Shaping a nanobody to a Frankia excisionase-family protein

How does a binder grip a surface that mixes positive charge with exposed hydrocarbon? This site, on an excisionase-family DNA-binding protein from an unclassified Frankia, sets arginines and lysines around a helix bearing nonpolar side chains. The former invite acidic partners but also mix readily with water, while the latter call for a close fit.

Target sequence: MAIPRLADAGPPPVLHSPEGGARQLGISRAQMFKLLATGEVASVKIGRLRRIPHGSLVAYVERLQTEQGAA

Starting nanobody: QVQLQESGGGLVQAGGSLRLSCAVSGSKTGNLDFGWYRQAPGKQREFVASIESSGKTDYRDSVKGRFTISRDNAKNTVYLQMNSLKPEDTAVYYCNADDDDDSDDSDDQFYWGQGTQVTVSS

Predicted structure:
């Protein structure tokens, strides 16, 4: 019998901080900033703050899956 | 506020060398990570090299052994030594600075220079 986890029961944030996005992908903060710098993970600004739409994280993973052999 | 200015680009024959410089001004450089990125026309910007405030470096696989990133904190300058240049290295090269503290203020985390053109003829 699986016990539901609270993190799995709630919706993901609409926008993530760069640090939060890195945790979602299981990568370092430094690696996340390289992805942001190249545009491989899309981001937006709210005022001076850079934020990562949740969909950008999903799209990045889907692109990796396509490129690495699901095709 | 950090400002970055690249220099040292130019036209070079394949097999040649260039050293790019990135002059850093305005803010503290000891807490910044630096990187070099490049973009050819019609292509996505790509990572070239990085140097963390700790001194740890990283390189794109295709430039390892040919390019060396370094920093001189006394001169507030970051360098990219590029040896054994190939035509595929042709691009505009951009210096980038990222604040490596745990702040969520991302505008202070990304600073870009204007770019310097590197052209490698075969």
């Amino acid at each position: 019998m699986a016990i539901p986890r609270l993190a799995d029961a709630g919706p993901p944030p609409v926008l993530h901080s760069p640090e939060g996005g890195a945790r979602q992908l299981g990568i370092s903060r430094a690696q996340m900033f390289k992805l942001l710098a190249t545009g491989e993970v899309a981001s937006v600004k709210i005022g001076r703050l850079r934020r990562i739409p949740h969909g950008s994280l999903v799209a990045y993973v889907e692109r990796l899956q396509t490129e690495q052999g699901a095709a | 506020q950090v400002q970055l200015q690249e220099s040292g680009g130019g036209l070079v024959q394949a097999g040649g060398s260039l050293r790019l410089s990135c002059a850093v001004s305005g803010s503290k450089t000891g807490n910044l990570d630096f990187g070099w990125y490049r973009q050819a026309p019609g292509k996505q910007r790509e990572f070239v090299a990085s140097i963390e405030s700790s001194g740890k470096t990283d390189y794109r696989d295709s430039v390892k052994g040919r390019f060396t990133i370094s920093r001189d904190n006394a001169k507030n300058t970051v360098y990219l030594q590029m040896n054994s240049l190939k035509p595929e290295d042709t691009a505009v090269y951009y210096c980038n600075a990222d604040d490596d503290d745990d702040s969520d203020d991302s505008d202070d985390q990304f600073y870009w220079g204007q770019g310097t053109q590197v052209t490698v003829s075969s």

Numbering runs sequentially along each chain, without an antibody scheme. All structures and binding outcomes here are computer predictions, not measurements. Each round alters the best design so far and is compared with it.

What does F110→M do in the binder's CDR3 loop, where the phenylalanine rests against the target's F33, L36, A37 and R50? The change is predicted to be helpful and is carried forward. Methionine keeps the first three contacts, and binder Q109 gains a hydrogen bond to the backbone of target R48. A flexible chain may settle against this helix more easily than a rigid ring.

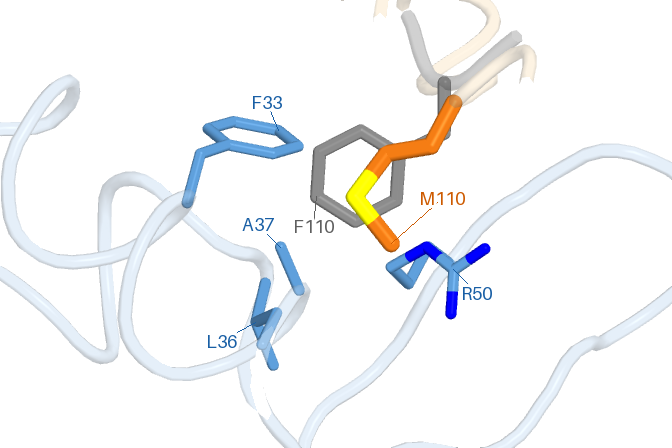
F110→M near F33, L36, A37 and R50, with the old side chain gray, the new one orange and target residues blue. Each close-up shows one of several predicted models, with close polar atoms joined by dashes; the description keeps to bonds found in a majority of the models.

How does M110→T fare, given that the methionine covers the target's F33, L36 and A37? The prediction is that it is harmful, so methionine stays. Threonine makes no lasting contact, probably because it is too short. Binder D108 also loses target P18, and Q109 loses its hydrogen bond.

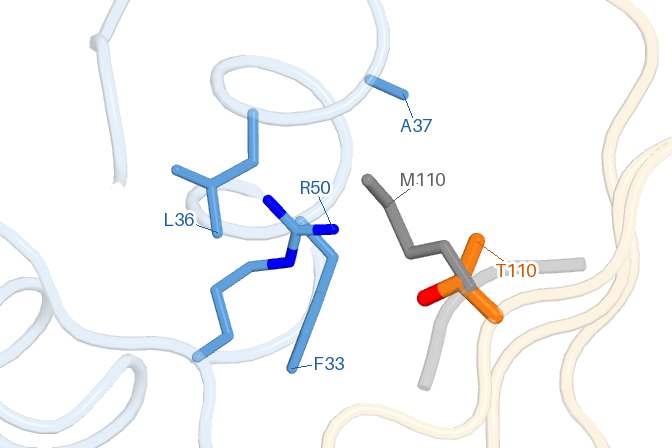
M110→T beside the target's F33, L36, A37 and R50.

And M110→Y, replacing the same methionine on the same three target residues? This too is predicted to be harmful. Tyrosine reaches all three and hydrogen-bonds to the backbone of F33, but binder D108 loses target P18. As with phenylalanine, the ring may be an awkward fit.

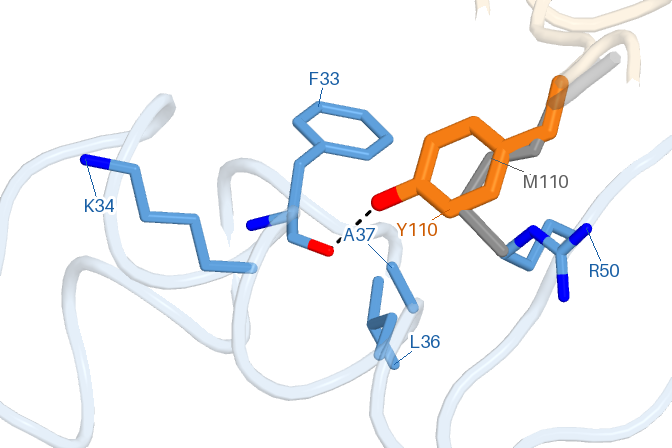
M110→Y with target residues F33, K34, L36, A37 and R50.

What follows from D58→P in CDR2, where the binder's aspartate forms a salt bridge with target K34? It is predicted to be very harmful. No reliable pose emerges, so the new contacts are unknown. Proline removes the charge and restricts the backbone, and either could be responsible.

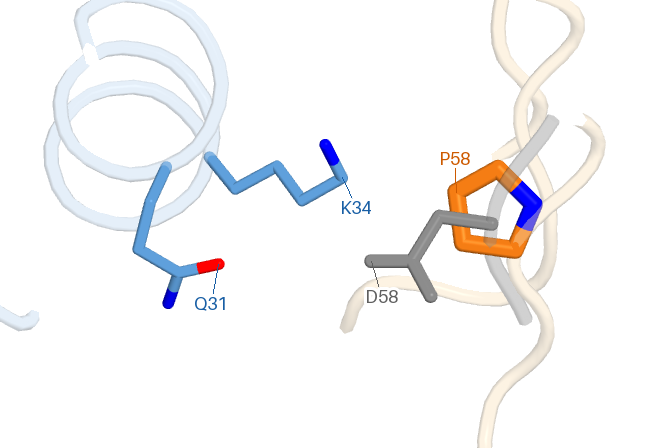
D58→P near the target's Q31 and K34.

What about D99→Y + S106→D in CDR3, where D99 currently has no stable partner and S106 only grazes target L49? Together they are predicted to be helpful, and both are kept. Y99 hydrogen-bonds through its backbone to target R29, while D106 makes no regular contact. Binder Q109 loses its bond to target R48, and binder D102 approaches the like-charged target E19. These mixed contacts do not explain the gain, and neither change can be credited alone.

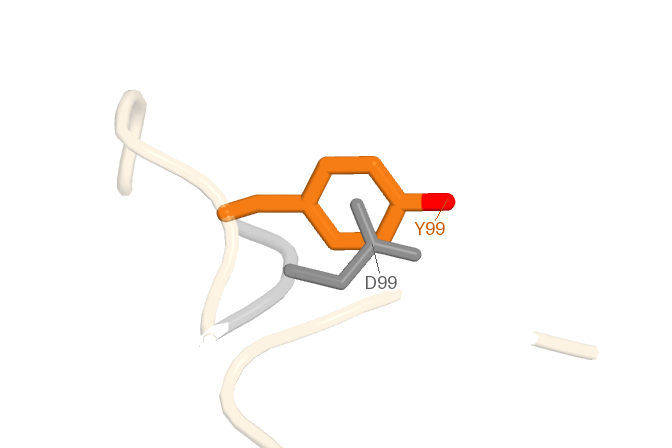
D99→Y, with no target residue near enough to be drawn.

How does M110→L compare, with the methionine now touching the target's F33, L36, A37 and R50? Leucine is predicted to be harmful. It retains three contacts but misses A37. Taken with the rings and threonine, this suggests that the patch suits a long, flexible, unbranched side chain.

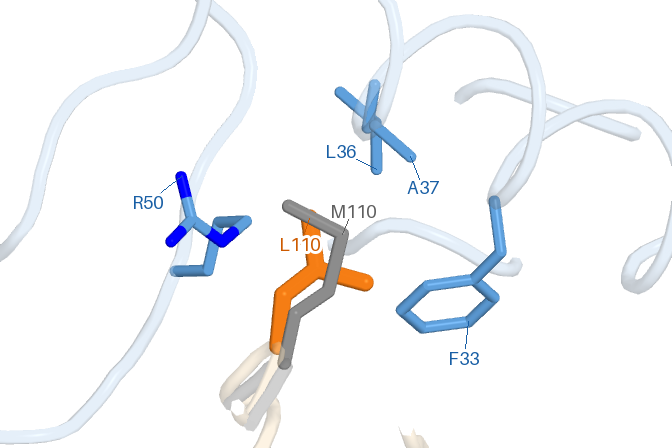
M110→L alongside target residues F33, L36, A37 and R50.

What happens with Q109→W, where the binder's glutamine leans on target R48? A harmful effect is predicted. Tryptophan leaves R48 for the target's P18, F33, L36 and R50, and hydrogen-bonds to the R50 backbone. Those extra contacts do not account for the loss, though the large ring might crowd the patch that binder M110 uses.

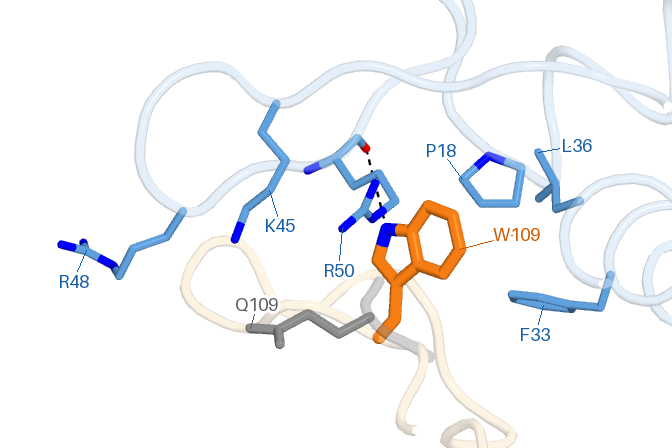
Q109→W among the target's P18, F33, L36, K45, R48 and R50.

Where does Y99→W lead, given the tyrosine's backbone hydrogen bond to target R29? The swap is predicted to be harmful. Tryptophan only brushes R29, although binder D100 and D108 both gain salt bridges to it. The bulkier ring may shift the loop in a way that the new charge pairs cannot offset.

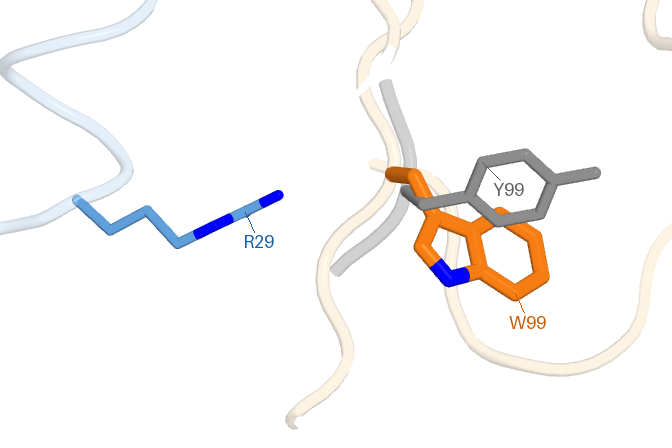
Y99→W and the target's R29.

What comes of D98→Y, where this CDR3 aspartate forms a salt bridge with target R29 and lies against F33? It is predicted to be very helpful and joins the best design so far. Tyrosine keeps the F33 contact, while binder D108 takes up a salt bridge with R29. An aromatic ring is plausibly a better neighbor for phenylalanine than a carboxylate, which is costly to strip of water, and the arginine still has a partner.

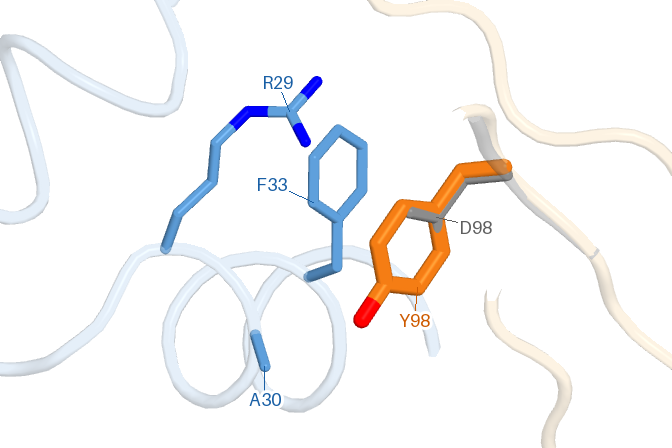
D98→Y near target residues R29, A30 and F33.

How does the binder respond to D101→S + Y111→K, when D101 just skims target R29 and Y111 has no consistent target contact? The pair is predicted to be very harmful. S101 grazes the target's E19 and R29, K111 finds no stable partner, and binder D108 loses both its contact with target P18 and a salt bridge to R51. Both changes make the binder more positive, which may suit this basic surface poorly, but their effects cannot be separated.

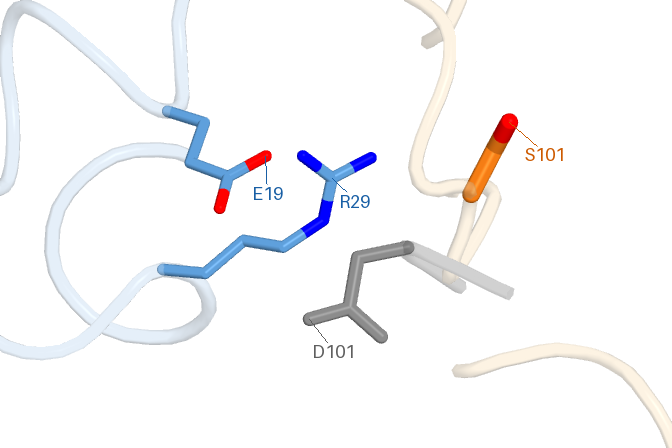
D101→S beside the target's E19 and R29.

What is the effect of D107→P, where the binder's aspartate lies along target R48 and forms a salt bridge with it? The change is predicted to be harmless, but with no gain it is not kept. Proline touches the target's R48 and L49 and makes a backbone-to-backbone hydrogen bond with R50, perhaps compensating for the lost charge pair.

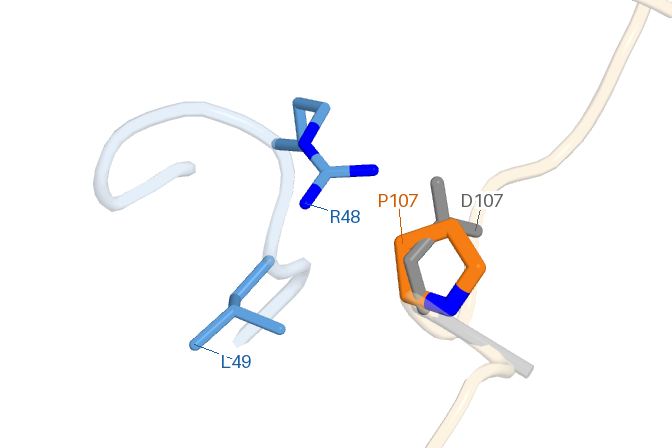
D107→P with target residues R48 and L49.

And D107→Y, replacing that same partner of target R48? Again the prediction is harmless, and aspartate stays. Tyrosine holds no regular contact, while binder Y98 picks up target A30. The salt bridge at 107 appears dispensable, possibly because it is exposed to water.

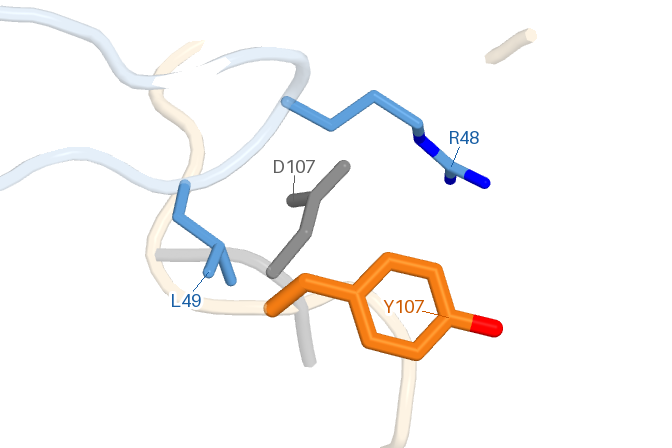
D107→Y near the target's R48 and L49.

What do Y98→E + D100→E bring, with the binder's Y98 against target F33 and its D100 at the fringe of R29? They are predicted to be harmful. E98 still meets F33, and E100 gains a backbone hydrogen bond to R29. The result fits the idea that a carboxylate suits F33 less well than a ring, although the second change may contribute.

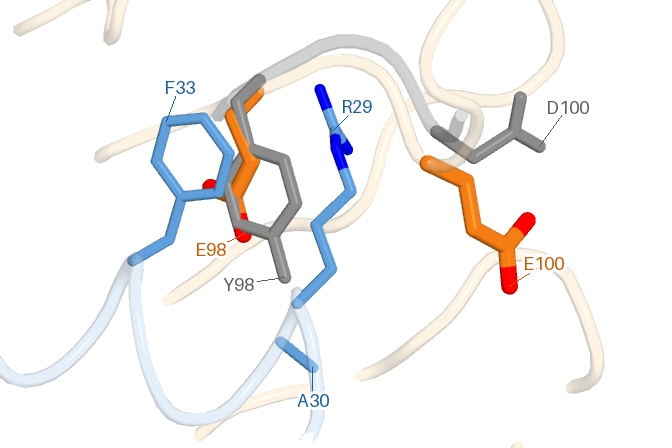
Y98→E + D100→E near target residues R29, A30 and F33.

How about E52→P + D107→G, where E52 in CDR2 lightly touches target A30 and D107 pairs with R48? This combination is predicted to be harmless and is not adopted. P52 has no lasting contact, and G107 hydrogen-bonds through its backbone to target R29. Binder D108 trades its R29 salt bridge for contact with target L49 and a backbone hydrogen bond with R50. The loop seems able to rearrange at little net cost.

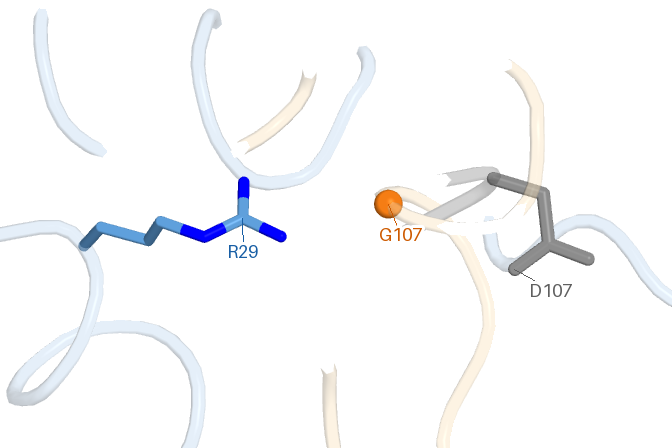
D107→G near target R29, with the old binder overlaid on the new pose.

What results from Y98→P + D101→S, given that Y98 meets target F33 and D101 grazes R29? The predicted effect is very harmful. Proline still touches F33, but S101 has no stable contact and binder Y99 loses its backbone bond to R29. Proline may distort the loop. However, D101→S now appears in two very harmful pairs without being tested alone, so losing that acid may matter too.

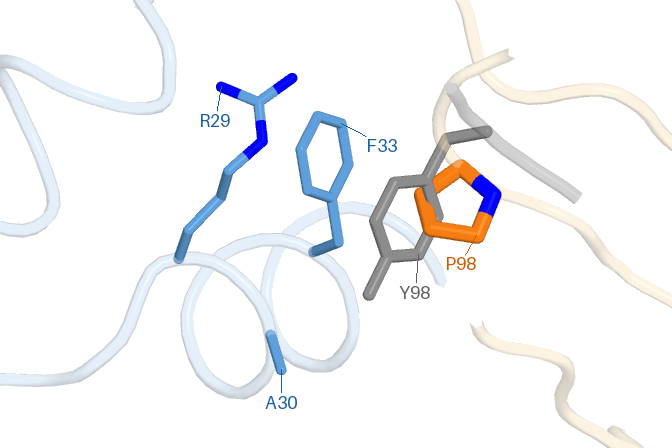
Y98→P with the target's R29, A30 and F33.

What does D101→E do, lengthening a binder acid that only skims target R29? It is predicted to be harmless, and D101 remains. Glutamate comes near the like-charged target E19 without evident cost, which is consistent with charge mattering more than exact length here.

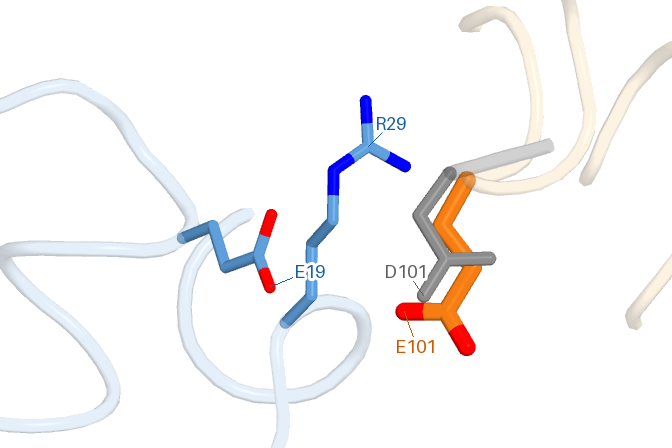
D101→E near target residues E19 and R29.

How does Q109→N fare, when the binder's glutamine now rests on target R48 and hydrogen-bonds to its backbone? The shorter amide is predicted to be harmless, and glutamine is retained. Asparagine hydrogen-bonds to target R50 instead, while binder D108 loses its R29 salt bridge. Either amide can apparently find a polar partner here.

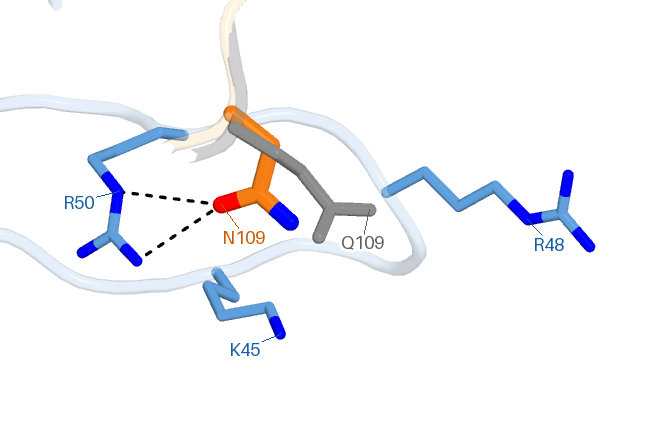
Q109→N beside the target's K45, R48 and R50.

The best design overall carries D98→Y + D99→Y + S106→D + F110→M. It is predicted to bind far better than the starting nanobody, with a confidently modelled interface.

Final nanobody: QVQLQESGGGLVQAGGSLRLSCAVSGSKTGNLDFGWYRQAPGKQREFVASIESSGKTDYRDSVKGRFTISRDNAKNTVYLQMNSLKPEDTAVYYCNAYYDDDSDDDDDQMYWGQGTQVTVSS

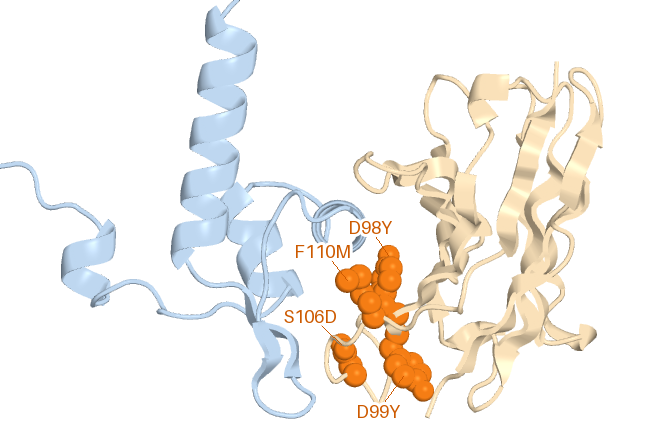
The final complex, with the target pale blue, the binder pale orange and side chains that differ from the start shown as orange spheres.

For this target, the predictions favor fitted nonpolar contact on the helix, with acids around it. Binder 110 does best as methionine against the target's F33, L36 and A37, and binder 98 as tyrosine against F33. At 99, tyrosine is preferred to tryptophan and offers a backbone bond to target R29. The binder's framework, never varied here, completes the cover: Y37 meets target A37 and T38, W112 meets target A37, and F47 meets target K34.

Around that core, the modelled interface pairs binder D58 with target K34, and binder D108 with R29 and R51. An amide suits 109, keeping an acid at 101 is prudent, and 107 tolerates varied side chains. The predictions argue against rings or branched side chains at 110, tryptophan at 99 or 109, and proline at 58. Less certainly, they disfavor an acid or proline at 98 and added positive charge in CDR3.